Biochemist: The target is the activation domain of vitamin B12 dependent methionine synthase from Lactonifactor.

Target sequence: MIVELVKTITAFDFTLEKERVFRTAECYPGMPSYKKAETIYPEIVQGLRNAVSPCAWICFGKTHWYCLLTLGSGAEPYVVSCAKDTLLKGLLADKAAEELLFSMDSTVAAAVKAECRRREVGIKRRLEAPEQLPWKAQQIILKKIEKNQHTGVTVSGSYVFHPPRSMGYILELTHKQDCFAAVHDCSTCKNKECLRRNGRQPLSGPQVQAAEKPD

Starting minibinder: MDRDERIRRLRRYLEYFRQNNDDYPYFLLSFLASMLEAGDVTFDEIEGQLRELDDEGFSPEAIRRILELFR

Co-folded model of the target and the binder:
């Protein structure tokens, strides 16, 4: 049986930009919580770095490459512990963990680019569930990577990765070597209100008021 | 009241929050809803944090209303 090569990446140089984390949490200078958030943020960064066990895998198939990334099983318990301290700390830890997971993309993209150069191919498309793939593709990605190794990542019956700070995608190859569509493209994402989009601005004022009763 | 009803009430309250253009309270409470749905926390484990939301700029009336969702 011929097994496709799988590259494993464990060395990540994380840069966790405060402004990106705060923006996704809607935490900006005019809010009552801002100074508290600034005070607790360094502790959150240190706690996450101690809690994560980041790893990524790339399976180099003939026409498609399969990518799986995870922060490991320690990230979610840390976020939960933060929320049990204060909801603000939990929210910030949650958004920081998301930022860490997405920041792994640059390291994975560099590895993909090096292999593209070696094989003289390009990347036509990045395919993600649910926008370009059915949710069951998560199981396919894991199966491709685990043919001859164990990752510690599982897929539930509803096709959700465990640990939850994990993501998977497929890269479609092309002979056009100058094509490199290996990173997430927000313009095709259906979540138009995603705070990770460039240029998104906060809409809230400083005081939180009671919402009207639902029927 | 059962757990699923409490979560459904919170999700409906979040919808009205978004309609009033209050993004931070929406994200904070949406994070809470997600943790409750996942079973990562129970209401009893975070009730104290809800009562301290005045540190986050919530009015006393807003806090009372939020706590009422779980009664």
């Amino acid at each position: 049986m011929i097994v496709e090569l799988v590259k494993t990446i464990t060395a990540f140089d994380f840069t966790l930009e405060k402004e990106r984390v705060f923006r996704t949490a809607e935490c900006y200078p005019g809010m009552p919580s801002y100074k508290k958030a600034e005070t607790i943020y360094p502790e959150i960064v240190q706690g996450l770095r101690n809690a994560v066990s980041p790893c990524a895998w790339i399976c180099f198939g003939k026409t498609h490459w399969y990518c799986l990334l995870t922060l490991g099983s320690g990230a979610e318990p840390y976020v939960v512990s933060c929320a049990k301290d204060t909801l603000l700390k939990g929210l910030l830890a949650d958004k920081a963990a998301e930022e860490l997971l997405f920041s792994m993309d640059s390291t994975v993209a560099a590895a993909v680019k090096a292999e593209c150069r070696r094989r003289e191919v390009g990347i036509k498309r990045r395919l993600e569930a649910p926008e370009q793939l059915p949710w069951k593709a998560q199981q396919i990605i894991l199966k491709k990577i685990e043919k001859n190794q164990h990752t510690g990542v599982t897929v539930s019956g509803s096709y959700v990765f465990h640990p939850p700070r994990s993501m998977g995608y497929i890269l479609e190859l092309t002979h056009k070597q100058d094509c490199f569509a290996a990173v997430h493209d927000c313009s095709t994402c259906k979540n138009k209100e995603c705070l990770r989009r460039n240029g998104r601005q906060p809409l809230s004022g400083p005081q939180v008021q009671a919402a009207e009763k639902p029927d | 009241m059962d757990r699923d009803e409490r979560i459904r009430r919170l999700r409906r309250y979040l919808e009205y929050f978004r309609q009033n253009n209050d993004d931070y309270p929406y994200f904070l409470l949406s994070f809470l809803a997600s943790m409750l749905e996942a079973g990562d926390v129970t209401f009893d484990e975070i009730e104290g944090q809800l009562r301290e939301l005045d540190d986050e700029g919530f009015s006393p009336e807003a806090i009372r209303r939020i706590l009422e969702l779980f009664r």

Structural biologist: Every structure and every verdict on binding here comes from computation, not measurement.

Biochemist: The first mutant changes the binder's asparagine 20 to histidine. Asn20, in helix 1, just grazes the target's Ala211. What does that do to binding?

Structural biologist: Nothing notable; predicted binding holds steady. His20 makes no lasting contact, so this position probably contributes little. The starting design stays.

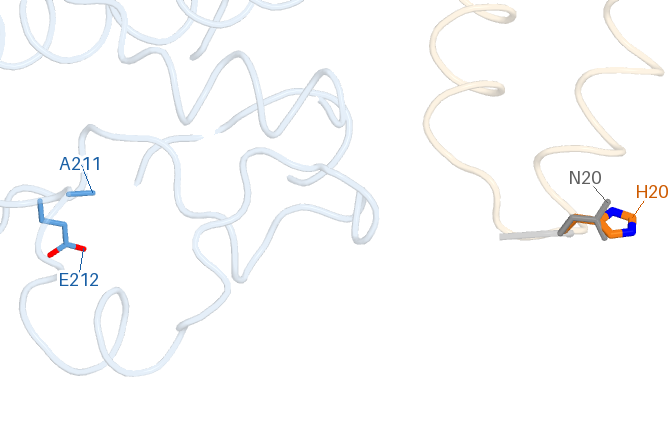
Asparagine 20 to histidine near the target's Ala211 and Glu212, with the old side chain gray, the new one orange and target residues blue. In every panel, a dashed line is a polar contact in that particular model; the text follows the consensus of the predictions, so the two can differ.

Biochemist: Phe31, in binder helix 2, lies against the target's Val79, Ala83, Gly90, Leu91 and Asp94. Does phenylalanine 31 to arginine reduce affinity?

Structural biologist: Yes, predicted affinity falls sharply, and the binder has no reliable placement. That patch is mostly nonpolar, so it likely suits an aromatic ring and resists burying a charge, even with Asp94 nearby.

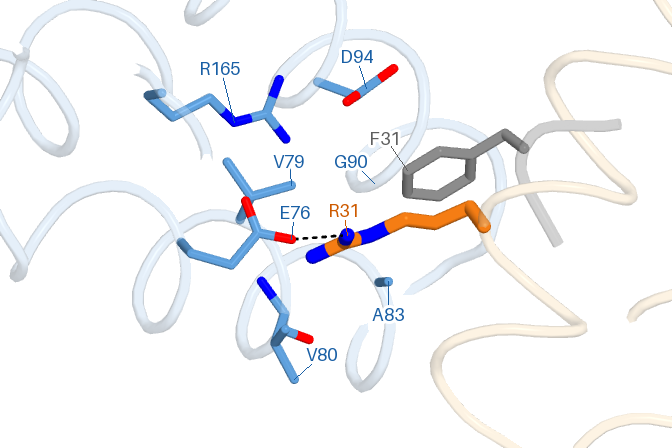
Phenylalanine 31 to arginine, with the target's Val79, Ala83, Gly90 and Asp94.

Biochemist: Phe27, also in helix 2, touches the target's Glu26 and Leu195. Might phenylalanine 27 to lysine make this a weaker binder?

Structural biologist: Not weaker; it is predicted to be far stronger, and becomes the best design so far. The binder shifts, and Lys27 rests against Glu26 without touching Leu195. A positive side chain plausibly suits that acidic neighbor, although the target's Lys95 is close too, so charge may not be the whole explanation.

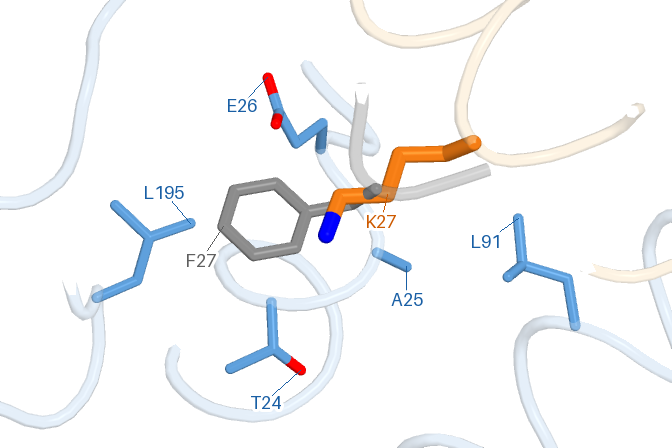
Phenylalanine 27 to lysine, with the target's Thr24, Glu26, Leu91 and Leu195.

Biochemist: In that design, Gln49 of helix 3 hydrogen-bonds to the target's backbone at Ala83, Lys84 and Leu87, and touches Thr86. What is your verdict on glutamine 49 to arginine?

Structural biologist: Unfavorable; predicted binding drops steeply, and no convincing arrangement of the complex emerges. Glutamine's amide both donates and accepts hydrogen bonds. Arginine is longer and only donates, so it probably cannot match that stretch of backbone.

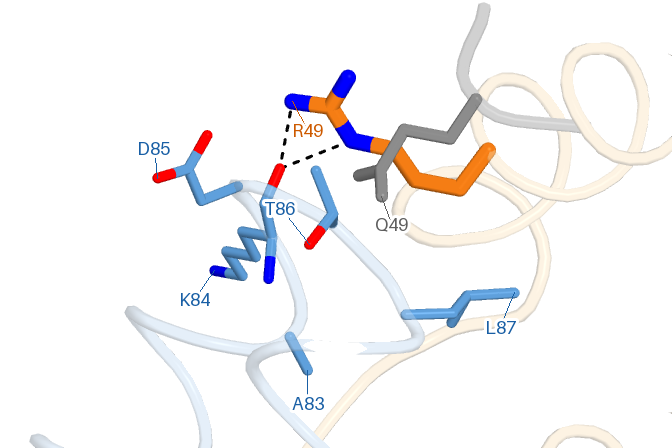
Glutamine 49 to arginine, beside target residues Ala83 through Leu87.

Biochemist: Leu28, in helix 2, nestles against the target's Leu87 and Leu91. What does leucine 28 to methionine do?

Structural biologist: Predicted binding hardly changes, so leucine stays. Met28 meets the same leucines, apparently an adequate hydrophobic substitute. The binder repositions, bringing its Leu50 and Leu53 onto the target's Leu87 while its Leu32 comes away.

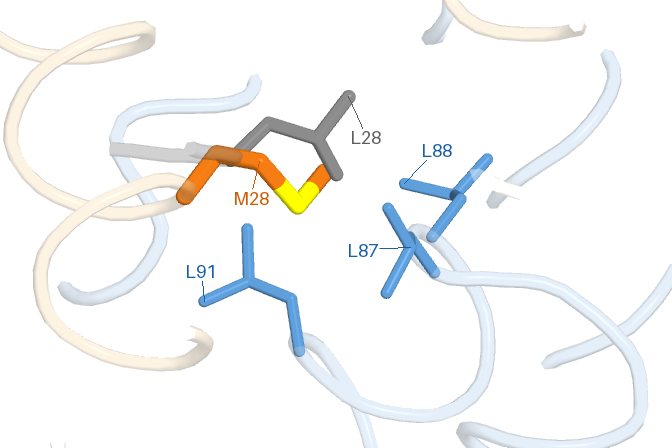
Leucine 28 to methionine, with the target's Leu87, Leu88 and Leu91.

Biochemist: Asp23, in helix 2, sits against the target's Glu26, acid beside acid. Does aspartate 23 to leucine reduce affinity?

Structural biologist: No, it raises predicted affinity, and this mutant, which retains Lys27, is now the best design so far. Leu23 still touches Glu26, likely keeping the contact without the repulsion. The binder also shifts, and its Glu56 reaches the target's Ser33.

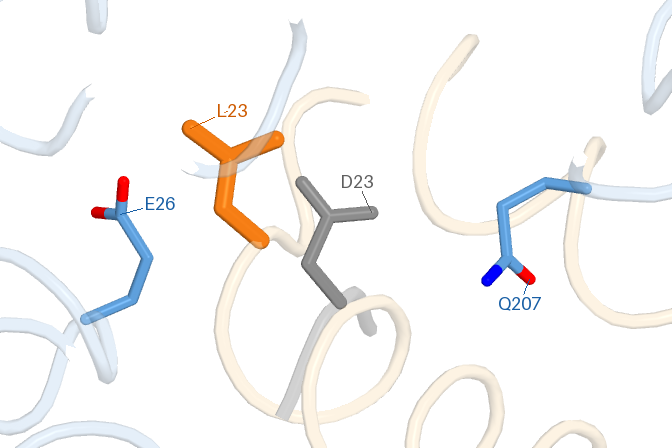
Aspartate 23 to leucine, with the target's Glu26 and Gln207.

Biochemist: Val41, in the loop after helix 2, leans on the target's Lys84. I wonder whether valine 41 to methionine weakens the binder.

Structural biologist: Yes, it is predicted to be weaker. Met41 reaches the target's Ala83 as well as Lys84, but the binder moves, its Met35 losing Ala83 and its Glu56 losing Ser33. The longer side chain may be displacing a neighbor instead of filling empty space.

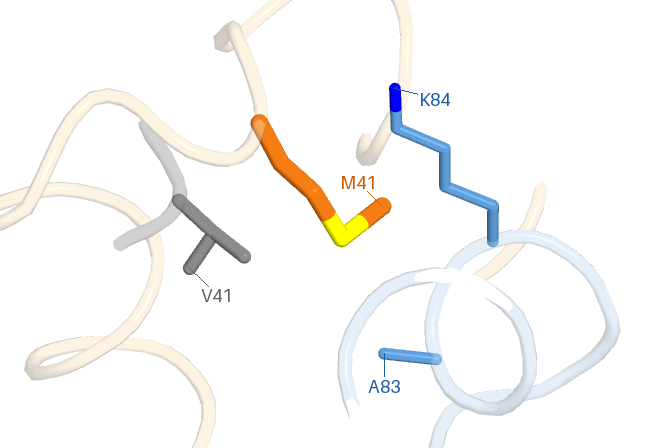
Valine 41 to methionine, with the target's Ala83 and Lys84.

Biochemist: Tyr24, in helix 2, contacts the target's Glu26, Met31, Ser33, Leu88 and Leu91. How would you judge tyrosine 24 to asparagine?

Structural biologist: Very unfavorable; computed binding goes far down. Asn24 keeps Met31 and hydrogen-bonds to the target's Ser33 and Ala25 backbone, but loses both leucines. The binder shifts, and its Lys27 loses a hydrogen bond to the target's Thr24 backbone. The new polar contacts apparently cannot replace the ring's broad coverage.

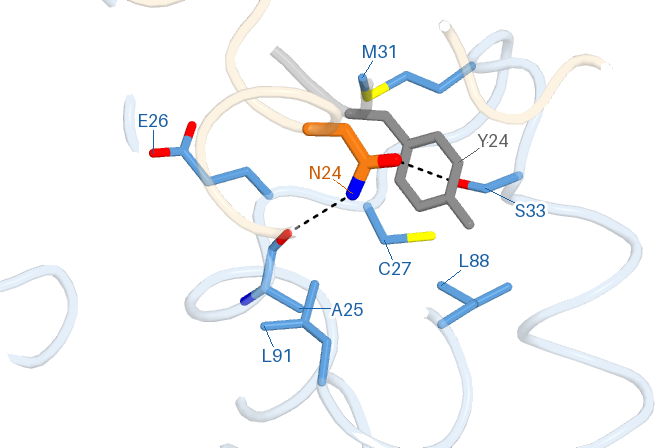
Tyrosine 24 to asparagine, with the target's Ala25, Met31, Ser33, Leu88 and Leu91.

Biochemist: With Leu23 now present, Leu28 still meets the target's Leu87 and Leu91. What does leucine 28 to methionine do in this setting?

Structural biologist: Again, predicted binding holds level, and leucine stays. Met28 keeps both partners. The binder's Asp55 gains a salt bridge to the target's Lys36, while its Tyr24, Leu32 and Met35 give up some packing, so the changes may cancel.

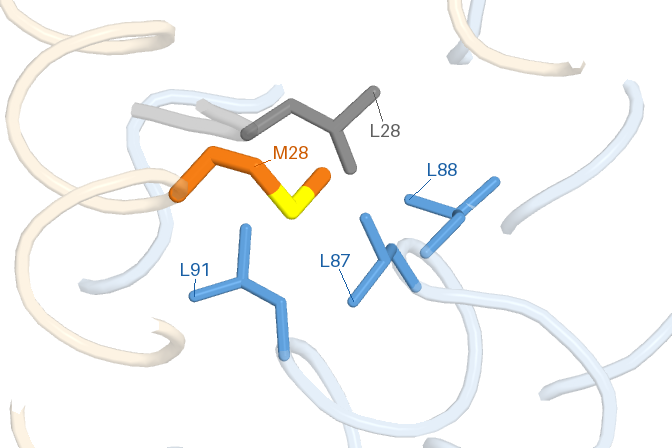
Leucine 28 to methionine in the Leu23 design, with the target's Leu87, Leu88 and Leu91.

Biochemist: Back to Gln49, which touches the target's Thr86 and bonds to the surrounding backbone. Does glutamine 49 to tyrosine reduce affinity?

Structural biologist: Yes, the modelled loss is large. Tyr49 lies against the target's Leu87, but the backbone hydrogen bonds are gone, and the binder's Glu56 leaves Ser33 and Leu88. Together with the arginine result, this suggests a site that needs a compact amide.

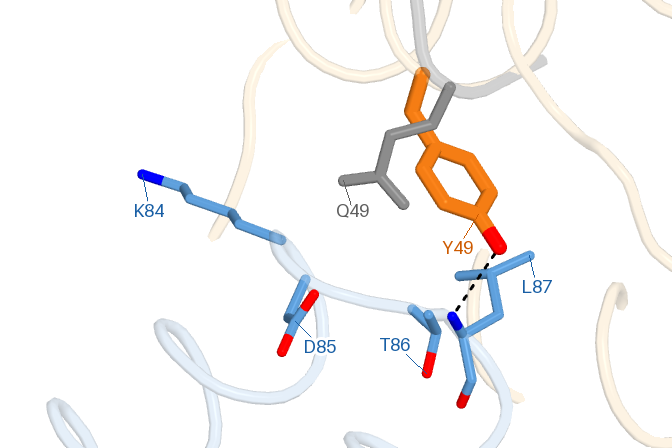
Glutamine 49 to tyrosine, with the old binder laid onto the new pose beside the target's Lys84 through Leu87.

Biochemist: Glu37, in helix 2, has no persistent contact with the target. Could glutamate 37 to leucine make a weaker binder?

Structural biologist: Yes, a much weaker one by prediction. Leu37 only brushes the target's Leu203. The binder shifts, its Arg65 meeting the target's Asp215 and its Glu56 leaving Ser33. These contacts don't explain so large a drop.

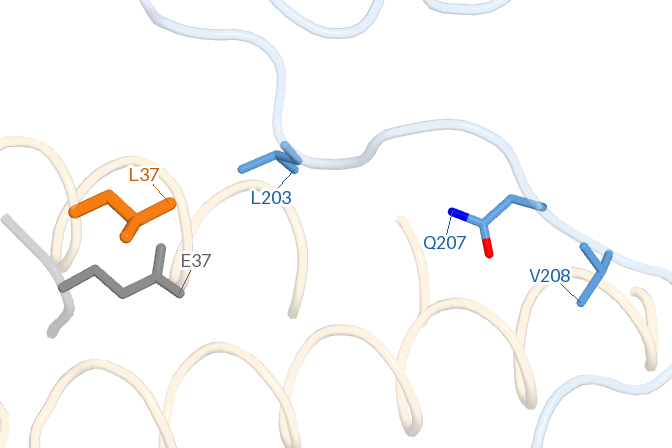
Glutamate 37 to leucine, with the target's Leu203, Gln207 and Val208.

Biochemist: Glu45, in helix 3, forms a salt bridge with the target's Lys84. What verdict does glutamate 45 to aspartate get?

Structural biologist: Neutral; predicted binding is flat, and glutamate stays. The shorter Asp45 scarcely reaches Lys84, which suggests the salt bridge is worth little.

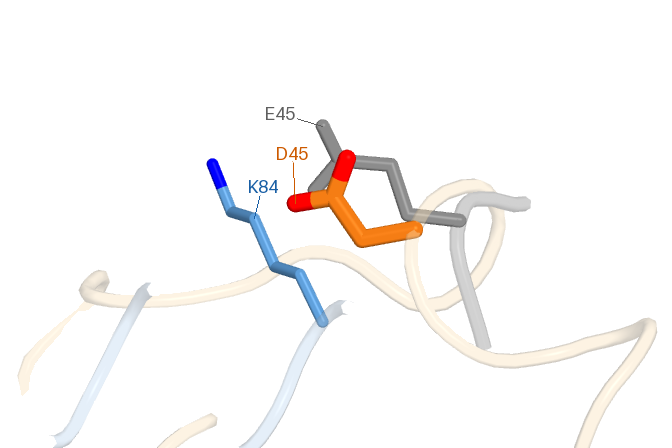
Glutamate 45 to aspartate, with the target's Lys84.

Biochemist: What does leucine 28 to serine do, given that Leu28 rests on the target's Leu87 and Leu91?

Structural biologist: It weakens predicted binding. Ser28 makes only glancing contact with them, and the binder shifts, bringing its Phe31 onto Leu87. Since methionine is tolerated, the requirement seems to be hydrophobic bulk, which small, polar serine lacks.

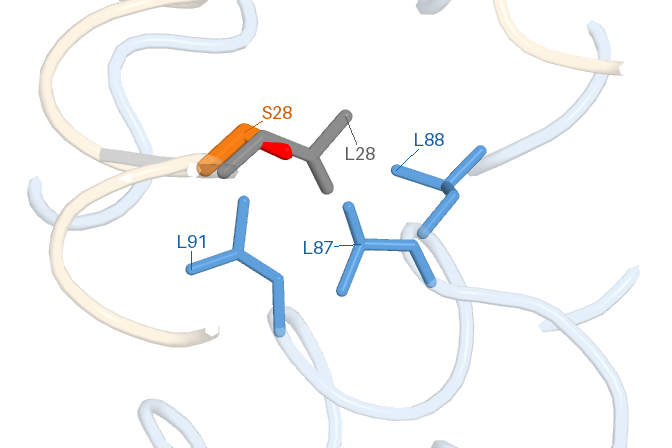
Leucine 28 to serine, with the target's Leu87, Leu88 and Leu91.

Biochemist: Glu45 still pairs with the target's Lys84. Does glutamate 45 to proline reduce affinity?

Structural biologist: Yes, expected affinity falls a long way. Pro45 has no stable target contact, and the binder's Glu56 loses the target's Leu88. Aspartate gives up the salt bridge harmlessly, so the likelier cause is proline, with its rigid ring and missing backbone NH, distorting helix 3.

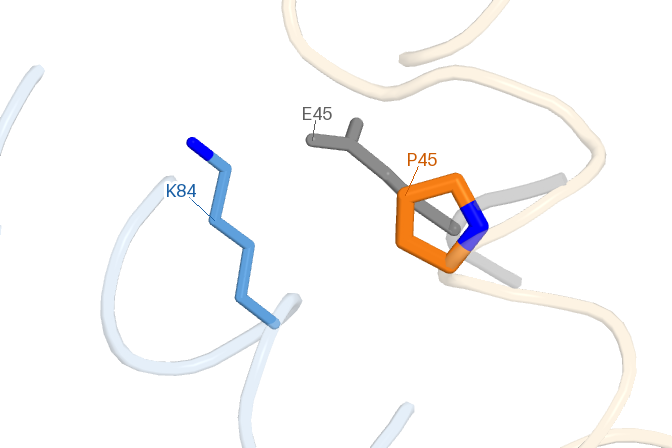
Glutamate 45 to proline, with the target's Lys84.

Biochemist: Asp40, in the loop after helix 2, touches the target's Val80 and sits near its negatively charged Glu76. Might aspartate 40 to asparagine weaken the binder?

Structural biologist: Not weaker, just equivalent in the prediction, so aspartate stays. Asn40 keeps Val80 and hydrogen-bonds to Glu76, but the binder's Met35 loses Ala83 and its Glu56 loses Ser33. Those losses may offset the gain, or the repulsion may be mild.

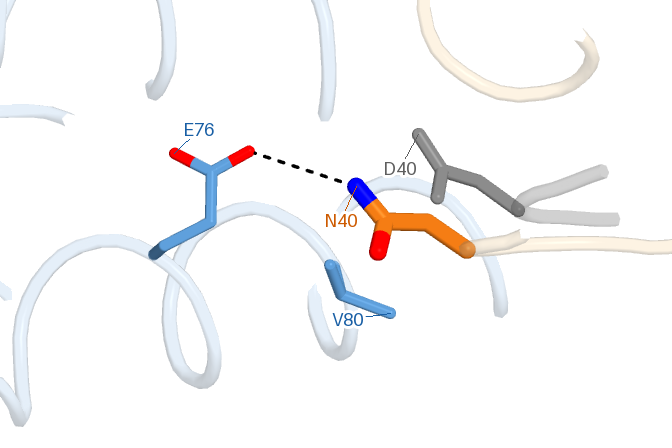
Aspartate 40 to asparagine, with the target's Glu76 and Val80.

Biochemist: How would you rate glutamate 45 to histidine, replacing the acid that pairs with the target's Lys84?

Structural biologist: Neutral; computed binding is about the same, and the mutation isn't kept. His45 rests against Lys84 without a salt bridge, and the binder's Phe17, Gly57 and Ser59 pick up the target's Val208. A negative charge again appears dispensable here.

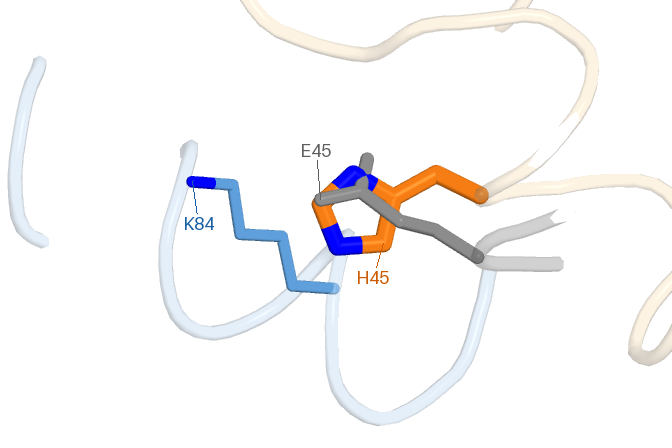
Glutamate 45 to histidine, with the target's Lys84.

Biochemist: Tyr16, in helix 1, makes no consistent target contact in the best design so far. What does tyrosine 16 to asparagine do?

Structural biologist: Little; predicted binding is steady, so tyrosine stays. Asn16 doesn't engage the target either, probably why the swap matters so little. The binder shifts, its Tyr24 leaving the target's Ser33 and its Glu56 forming a hydrogen bond there.

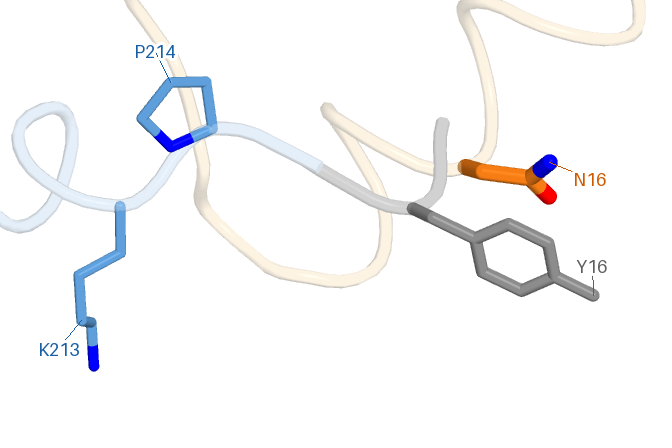
Tyrosine 16 to asparagine, with the target's Lys213 and Pro214.

Biochemist: Which design is best overall?

Structural biologist: The one combining phenylalanine 27 to lysine with aspartate 23 to leucine. It is predicted to bind far better than the start, with a confidently modelled interface.

Final sequence: MDRDERIRRLRRYLEYFRQNNDLYPYKLLSFLASMLEAGDVTFDEIEGQLRELDDEGFSPEAIRRILELFR

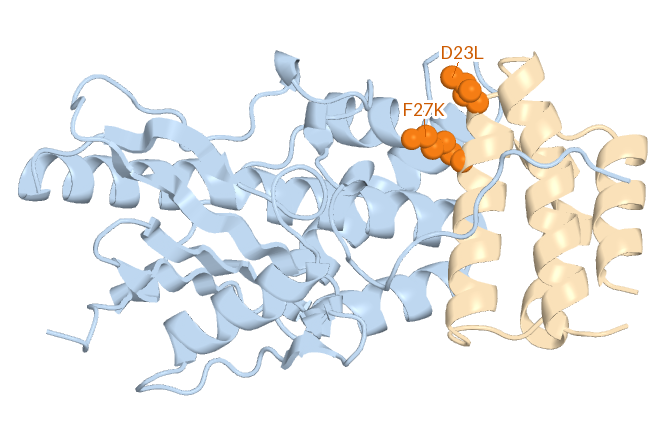
The whole final complex, with the target pale blue, the binder pale orange and the changed side chains, Leu23 and Lys27, as orange spheres.

Biochemist: So what does this target want from a binder?

Structural biologist: The predictions favor a largely hydrophobic face on binder helix 2. That means aromatic Tyr24 across the target's Met31, Leu88 and Leu91, aromatic Phe31 by its Val79, Ala83 and Gly90, and leucine or methionine at binder position 28 against its Leu87 and Leu91. Beside the target's Glu26, they favor lysine at binder position 27 and leucine over an acid at 23. In helix 3, they favor Gln49 bonding to the target's backbone, while the binder's charges at 40 and 45 look optional.

They argue against arginine at binder position 31, small polar residues at 24 or 28, larger residues at 41 or 49, proline at 45 and, for unclear reasons, leucine at 37.